# Side-chain swaps in a minibinder against CPR_2251

A binder that covers a mixed surface must bury nonpolar side chains without leaving nearby charges and backbone groups short of partners. This was the problem posed by the UPF0178 protein CPR_2251 from Clostridium perfringens, whose largely helical site set methionines and small residues among acidic and basic ones.

Target sequence: MKIIIDGDGCAGRDIIEKVGKKHSVKILIYCTINHMINSDYSEVRMVDDGFQSVDMYVANNTYENDIVITQDYGVAAMALGKGALAISPRGYIYDNDNIDRLLFERHLSQKNRRAGGKSKGNHKRNKEDDDRLYYNLEVLIEKVKAISN

Starting minibinder: SIIEALLRAGYSKQEARDFVYDAMIARVAEINRARREIGGQPDSYYRRLTQEAIDFYRRAQEFIDSQ

Co-folded model of the target and the binder:
Amino acid sequence: MKIIIDGDGCAGRDIIEKVGKKHSVKILIYCTINHMINSDYSEVRMVDDGFQSVDMYVANNTYENDIVITQDYGVAAMALGKGALAISPRGYIYDNDNIDRLLFERHLSQKNRRAGGKSKGNHKRNKEDDDRLYYNLEVLIEKVKAISN
Amino acid sequence: SIIEALLRAGYSKQEARDFVYDAMIARVAEINRARREIGGQPDSYYRRLTQEAIDFYRRAQEFIDSQ
Repeated sequence: MKIIIDGDGCAGRDIIEKVGKKHSVKILIYCTINHMINSDYSEVRMVDDGFQSVDMYVANNTYENDIVITQDYGVAAMALGKGALAISPRGYIYDNDNIDRLLFERHLSQKNRRAGGKSKGNHKRNKEDDDRLYYNLEVLIEKVKAISN
Repeated sequence: SIIEALLRAGYSKQEARDFVYDAMIARVAEINRARREIGGQPDSYYRRLTQEAIDFYRRAQEFIDSQ
């Protein structure tokens, strides 16, 4: 079991690393060359997204019972399909009950953006986002460890 | 193929890539719905179908890039 971070623009990396370190869970980060990430704990893989998108590197290296951190609902859907767990950087857990609605919302946002509209921006990250991520990531780790017993 | 048709119609390679990516996500969503609503197969069956969709997309992307 490992944590995989869709790394470009992932807020809350310090929290994810704190939790992963606490529970002795390996962390793998995919990012582009334009986001130089240094970590003492996580394995950082810089990828050339001109060949294959970061999304596809994440999806192809996600296995059953891994935990994927992503803001992208498509990546979350692929992770769930591969038997992994998925959580947003703000700590919201993706599951089979909510993923269809989220994908529909993604479709509408993409359609608006292609028509020249602008996607609604994310609100500023706050302490509640940090606490939710910490708590819910621990919940997911404990769930996977219980299966592995 | 649909990819060849798109390129002949004047769509860019990037537009073709976006189309096949969206088609892959739609297929993965369909597999997740089947797992949730129909069931009757082991989880490994749905994981395999998901990986097959991802692999098909990768090959389609390689084909687009070769054009």

All structures and binding effects described here came from computation, not measurement. Each variant was built on the baseline, the best design up to that point, and compared with it.

## Asn32Leu and Arg58Asn

For predicted binding, Asn32Leu with Arg58Asn was beneficial. On binder helix 2, position 32 traded a hydrogen bond to the backbone of target Ala77 for nonpolar contact with target Ala77 and Leu80. On helix 3, Arg58 had only grazed target Gln52, whereas Asn58 hydrogen-bonded to target Asn60. Either match could have helped, and both swaps entered the baseline.

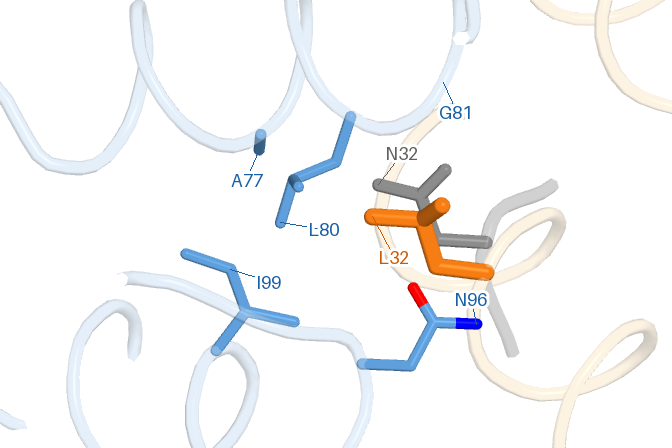
Asn32Leu beside target Ala77, Leu80 and Asn96, with the old side chain gray, the new one orange and target residues blue. Each close-up shows one of several predicted models, with close polar atoms joined by dashes; some don't hold up in repeat predictions, and the text doesn't count them.

## Glu4Arg and Arg47Phe

The computed verdict on Glu4Arg with Arg47Phe was inconsequential, so neither was kept. Position 4, on helix 1, made no lasting target contact either way. On helix 3, Phe47 lost arginine's salt bridge to target Glu64 but still lay against target Glu64, Lys82 and Gly83, suggesting that coverage here could matter more than charge.

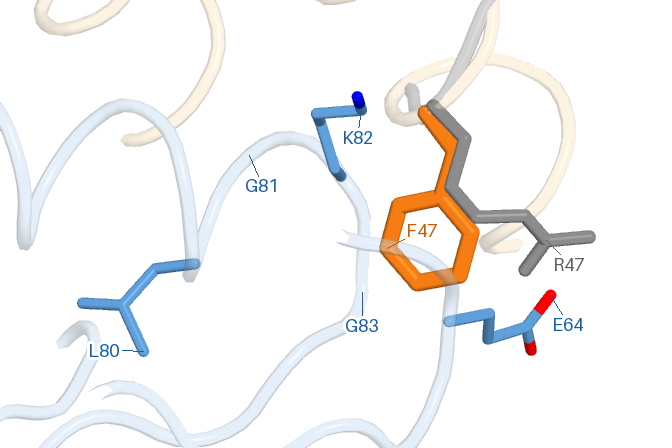
Arg47Phe beside target Glu64, Lys82 and Gly83.

## Arg35Lys and Asp65Lys

Arg35Lys with Asp65Lys was expected to strengthen the complex slightly, and both were carried forward. On helix 2, position 35 gave up hydrogen bonds to the target's Leu80 backbone and Asn96. On helix 3, Lys65 rested against target Phe51, which aspartate had hardly reached. Lysine's methylene chain can cover an aromatic ring, which may have outweighed the lost bonds.

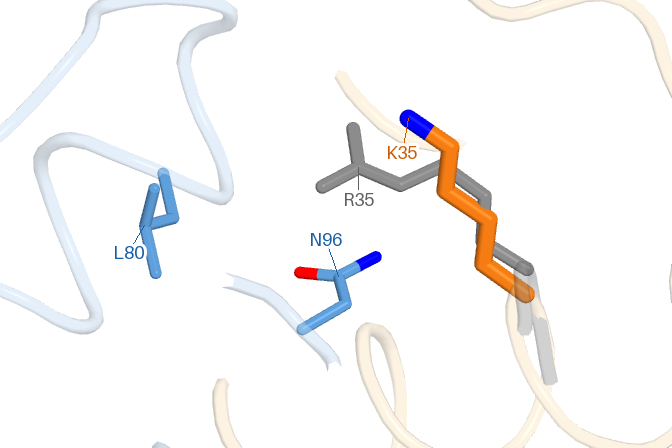
Arg35Lys near target Leu80 and Asn96.

## Arg17Met and Met24Tyr

As far as modelled binding went, Arg17Met with Met24Tyr was detrimental, and the baseline stood. Both sat on helix 2. Met17 still touched target Phe51, but Tyr24 met only target Met56, where methionine had also reached Met78. Binder Ile25 and Val28 lost target Met78 too, so the rigid ring may have disturbed a fit that a flexible chain allowed.

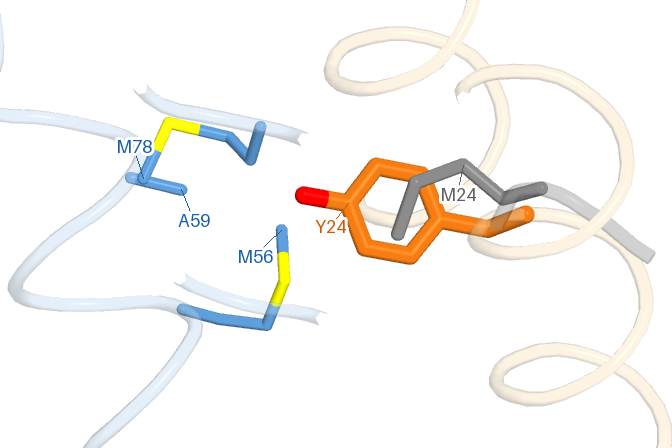
Met24Tyr beside target Met56, Ala59 and Met78.

## Arg47Asn and Ile54Gln

Arg47Asn with Ile54Gln was judged strongly detrimental in the predictions and was dropped. Asn47 bonded to the backbone of target Gly83 but lost target Glu64. Further along helix 3, Gln54 gained a hydrogen bond to target Lys82 while surrendering isoleucine's contact with target Met78. The new polar bonds apparently did not repay the lost packing.

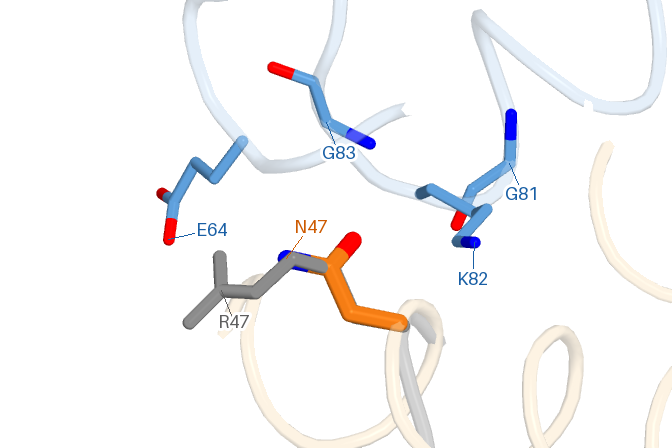
Arg47Asn beside target Glu64, Lys82 and Gly83.

## Arg36Asn and Lys65Ile

Arg36Asn with Lys65Ile was expected to leave the complex about as stable, and was not adopted. On helix 2, position 36 lost its salt bridge to target Asp100 and its bond to the backbone of target Asn96, while Ile65 stayed against target Phe51. Those polar links may have been dispensable, or offset by new packing such as binder Ala29 on target Leu103.

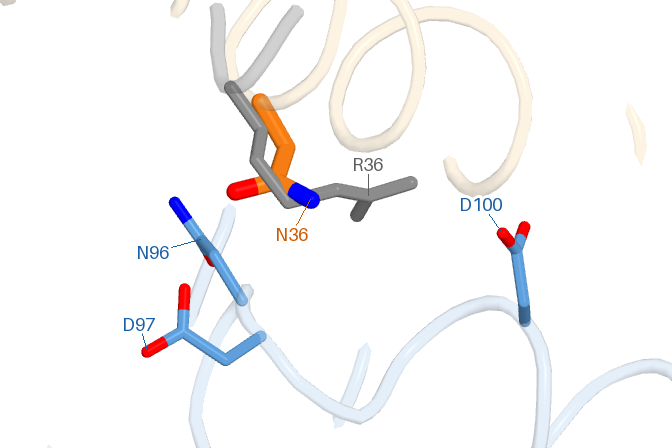
Arg36Asn near target Asn96, Asp97 and Asp100.

## Tyr21Glu and Asn58Ile

In terms of predicted affinity, Tyr21Glu with Asn58Ile was highly detrimental, and neither was retained. Tyr21, on helix 2, had covered target Met56 and Met78. Glutamate instead put a negative charge near target Asp55 and Asp72, plausibly adding repulsion to lost burial. Ile58 touched target Met56 and Asn60 but could not keep the hydrogen bond to Asn60, so both swaps may have contributed.

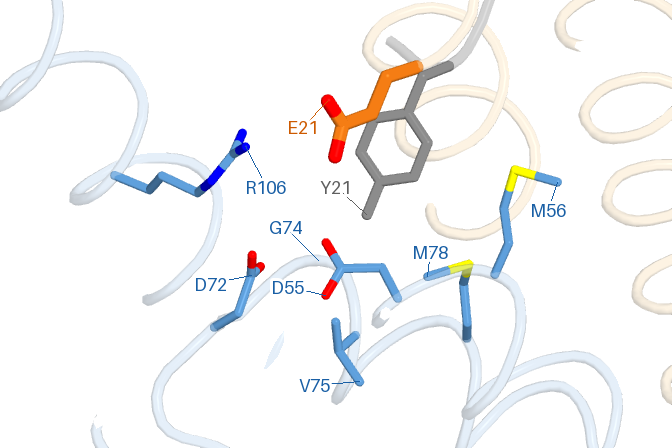
Tyr21Glu among target Asp55, Met56, Asp72 and Met78.

## Leu32Asn

The computed verdict on Leu32Asn alone was slightly detrimental, so leucine stayed. Asparagine recovered its bond to the backbone of target Ala77 at the cost of packing against target Ala77 and Leu80. This isolated a modest advantage for leucine, perhaps because an amide must shed water before it can bond at an interface.

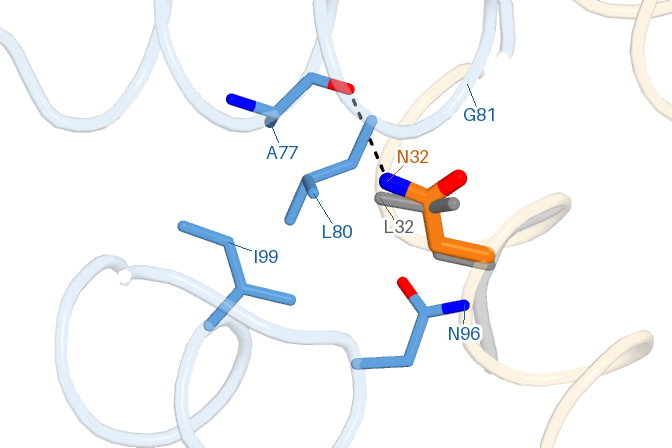
Leu32Asn beside target Ala77, Leu80 and Asn96.

## Gln61Ala

Gln61Ala was expected to strengthen the complex slightly, and it joined the baseline. On helix 3, glutamine had bonded to the backbone of target Phe51 and leaned on target Phe51 and Gln52, whereas alanine scarcely reached Phe51. The contacts did not explain the gain.

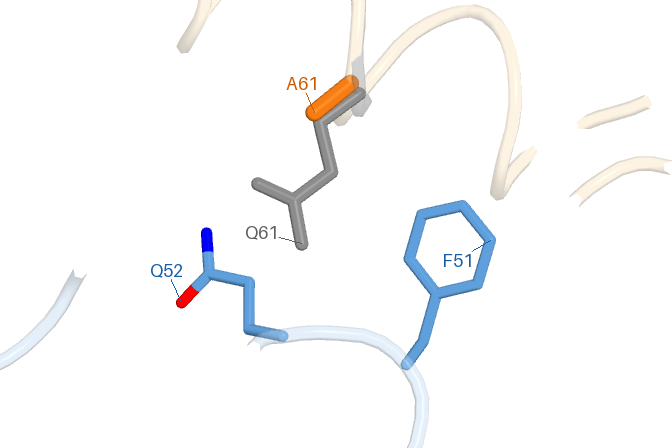
Gln61Ala near target Phe51 and Gln52.

## Leu32Asn and Gly40Glu

For modelled binding, Leu32Asn with Gly40Glu was neutral, and the baseline held. Position 32 exchanged packing on target Ala77, Leu80 and Asn96 for the Ala77 backbone bond, while loop position 40 had no stable target contact before or after. The result fitted a preference for leucine small enough to be masked.

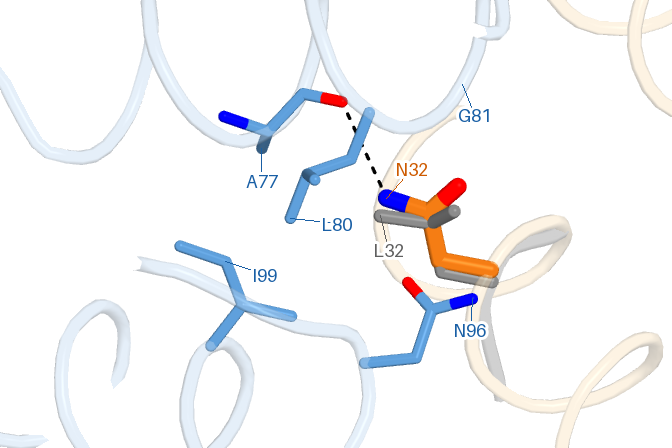
Leu32Asn with target Ala77, Leu80 and Asn96.

## Arg17Lys and Gln41Leu

The predictions rated Arg17Lys with Gln41Leu inconsequential, and neither was kept. Lys17 reproduced arginine's packing and backbone hydrogen bond at target Phe51, as another long, basic side chain reasonably might. Loop position 41 engaged the target in neither form.

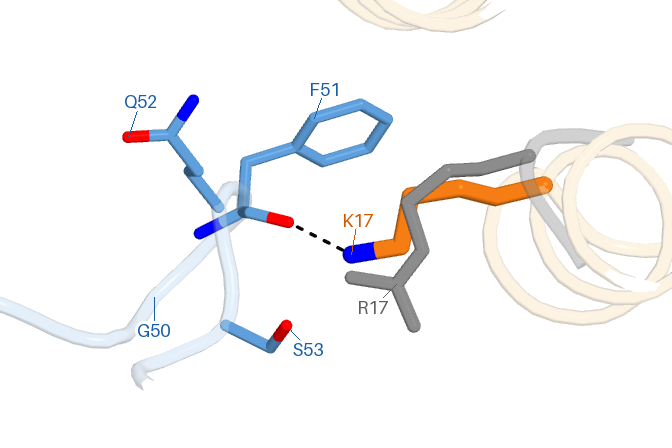
Arg17Lys beside target Gly50, Phe51 and Gln52.

## Ile25Arg and Asn58Leu

Ile25Arg with Asn58Leu was expected to weaken the complex and was set aside. On helix 2, Arg25 kept contact with target Gly74 but lost target Met78, a nonpolar partner probably better suited to isoleucine. Leu58 replaced the hydrogen bond to target Asn60 with packing on target Met56 and Asn60. The two effects could not be separated.

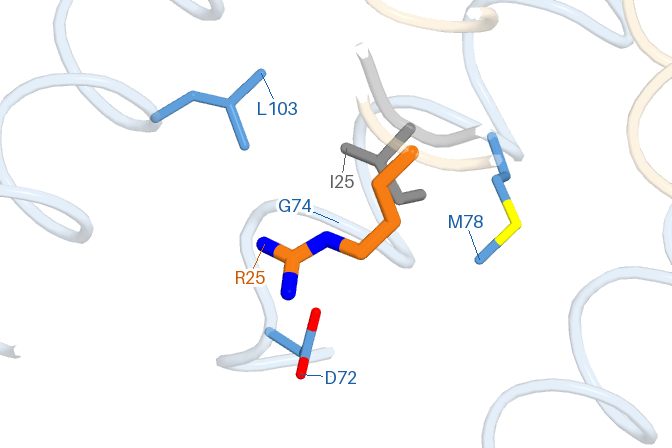
Ile25Arg among target Asp72, Gly74, Met78 and Leu103.

## Arg33Asn and Lys35Asn

As far as computed binding went, Arg33Asn with Lys35Asn was detrimental, and the baseline remained. On helix 2, position 33 went from a salt bridge with target Asp100 to a hydrogen bond, while position 35 only brushed target Asn96 either way. Removing positive charge near that aspartate was a plausible cost.

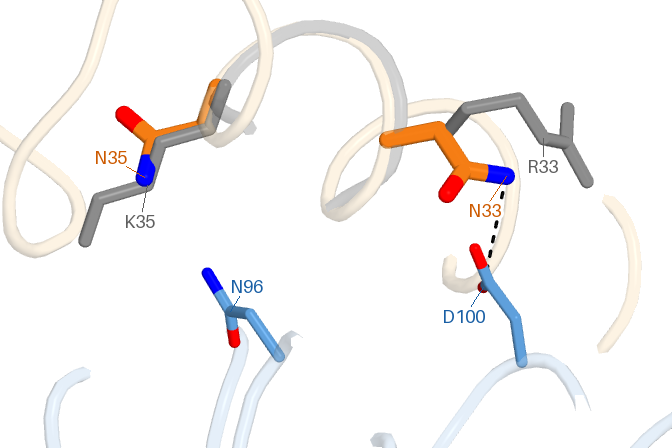
Arg33Asn and Lys35Asn near target Asn96 and Asp100.

## Thr50Asp and Tyr57Ile

The predicted verdict on Thr50Asp with Tyr57Ile was severely detrimental, and both were discarded. On helix 3, Thr50 had sat against target Gly81 and bonded to its backbone, and Tyr57 had covered target Met56. The variant could not be placed reliably on the target, leaving its contacts unknown. A carboxylate facing backbone oxygens, or the missing ring, might have been responsible.

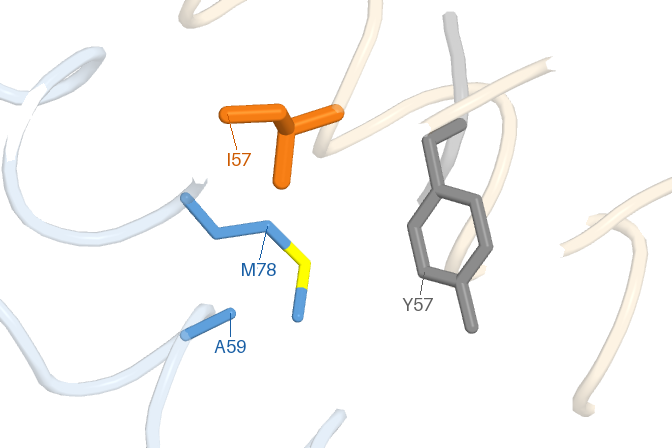
Tyr57Ile near target Ala59 and Met78, with the old binder superimposed on the new pose.

## Arg47His and Thr50Leu

Arg47His with Thr50Leu was expected to weaken the complex greatly and was not carried forward. His47 retained target Lys82 and Gly83 but lost Glu64. Leu50 still touched target Gly81, yet had no hydroxyl to bond with its backbone. Lost reach at 47 and added bulk at 50 were both possible causes.

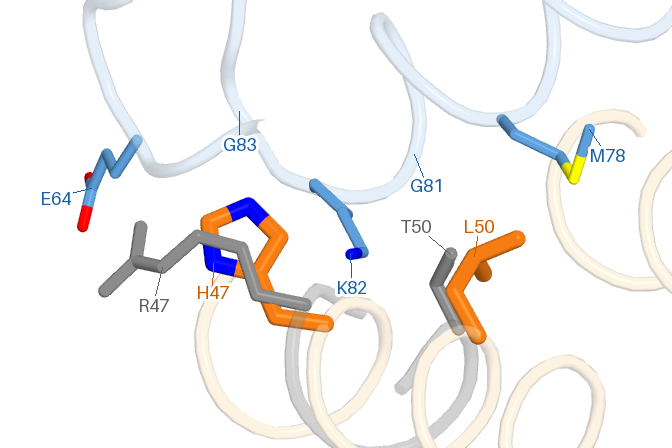
Arg47His and Thr50Leu beside target Glu64, Gly81, Lys82 and Gly83.

## Arg17Trp and Arg47Asn

For predicted affinity, Arg17Trp with Arg47Asn was detrimental, so the baseline stood. Trp17 preserved the contacts with target Phe51 and added Gln52, although binder Ile64 and Lys65 came away from Phe51. Asn47 held only target Lys82, losing Glu64 and Gly83. Crowding by the indole or thinner coverage at 47 could have accounted for the decline.

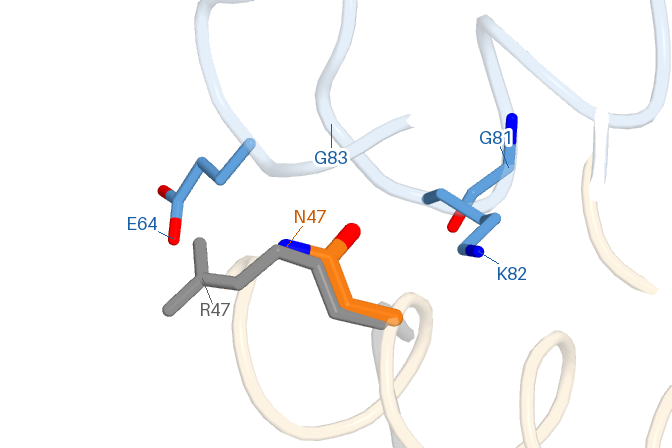
Arg47Asn with target Glu64, Lys82 and Gly83.

## Ser12Thr

The computed verdict on Ser12Thr was inconsequential, and serine stayed. Neither residue made a persistent target contact from this loop, so the extra methyl group presumably had little to act on.

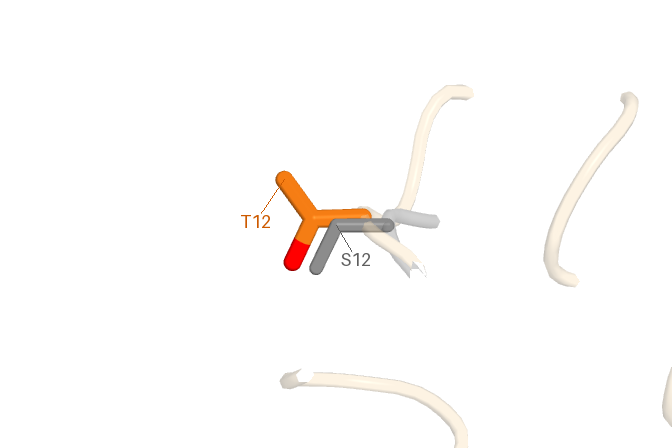
Ser12Thr, with no target residue near enough to be drawn.

## Leu32Asn and Lys65Glu

Leu32Asn with Lys65Glu was expected to weaken the complex and was dropped. Asn32 again traded packing for the backbone bond to target Ala77. Glu65 still touched target Phe51, but binder Arg17 and Ile64 lost it. Since Leu32Asn had cost little or nothing before, disruption around target Phe51 probably added to the penalty.

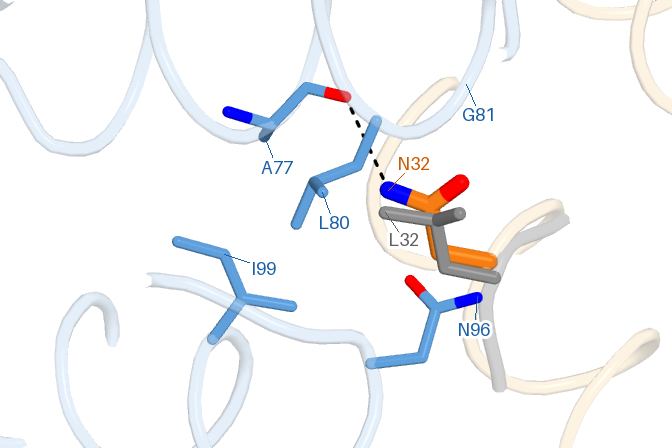
Leu32Asn near target Ala77, Leu80 and Asn96.

## The resulting design

The best design carried Asn32Leu, Arg35Lys, Arg58Asn, Gln61Ala and Asp65Lys. Its predicted binding was far better than that of the start, and its interface was modelled with confidence.

Final sequence: SIIEALLRAGYSKQEARDFVYDAMIARVAEILRAKREIGGQPDSYYRRLTQEAIDFYNRAAEFIKSQ

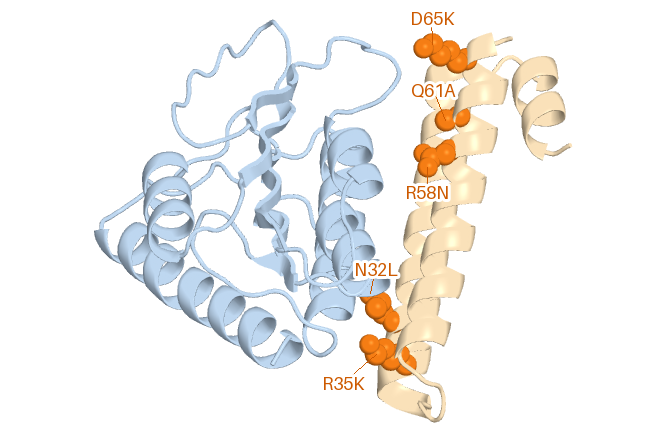
The whole final complex, with the target pale blue, the binder pale orange and side chains that differ from the start as orange spheres.

## What this target wanted from a binder

The predictions favored a nonpolar core, with binder Tyr21, Met24, Ile25, Ile54 and Tyr57 covering target Met56 and Met78. Leucine at 32 offered a small advantage beside target Ala77 and Leu80. Around that core, they favored compact hydrogen-bonding residues, Thr50 for the backbone of target Gly81 and Asn58 for target Asn60, along with Arg33 opposite target Asp100. Position 47 appeared to need enough reach to span target Glu64, Lys82 and Gly83, which arginine and phenylalanine both supplied. Near target Phe51, alanine was slightly preferred to glutamine at 61, while arginine or lysine served at 17, and lysine or isoleucine at 65.

The predictions disfavored polar or charged replacements in the core, tyrosine at 24, asparagine or histidine at 47, an acid at 65, and loss of the salt bridge at 33 or the hydrogen bonds at 50 and 58. Because these cautions came from paired swaps, each remained an inference about the individual position.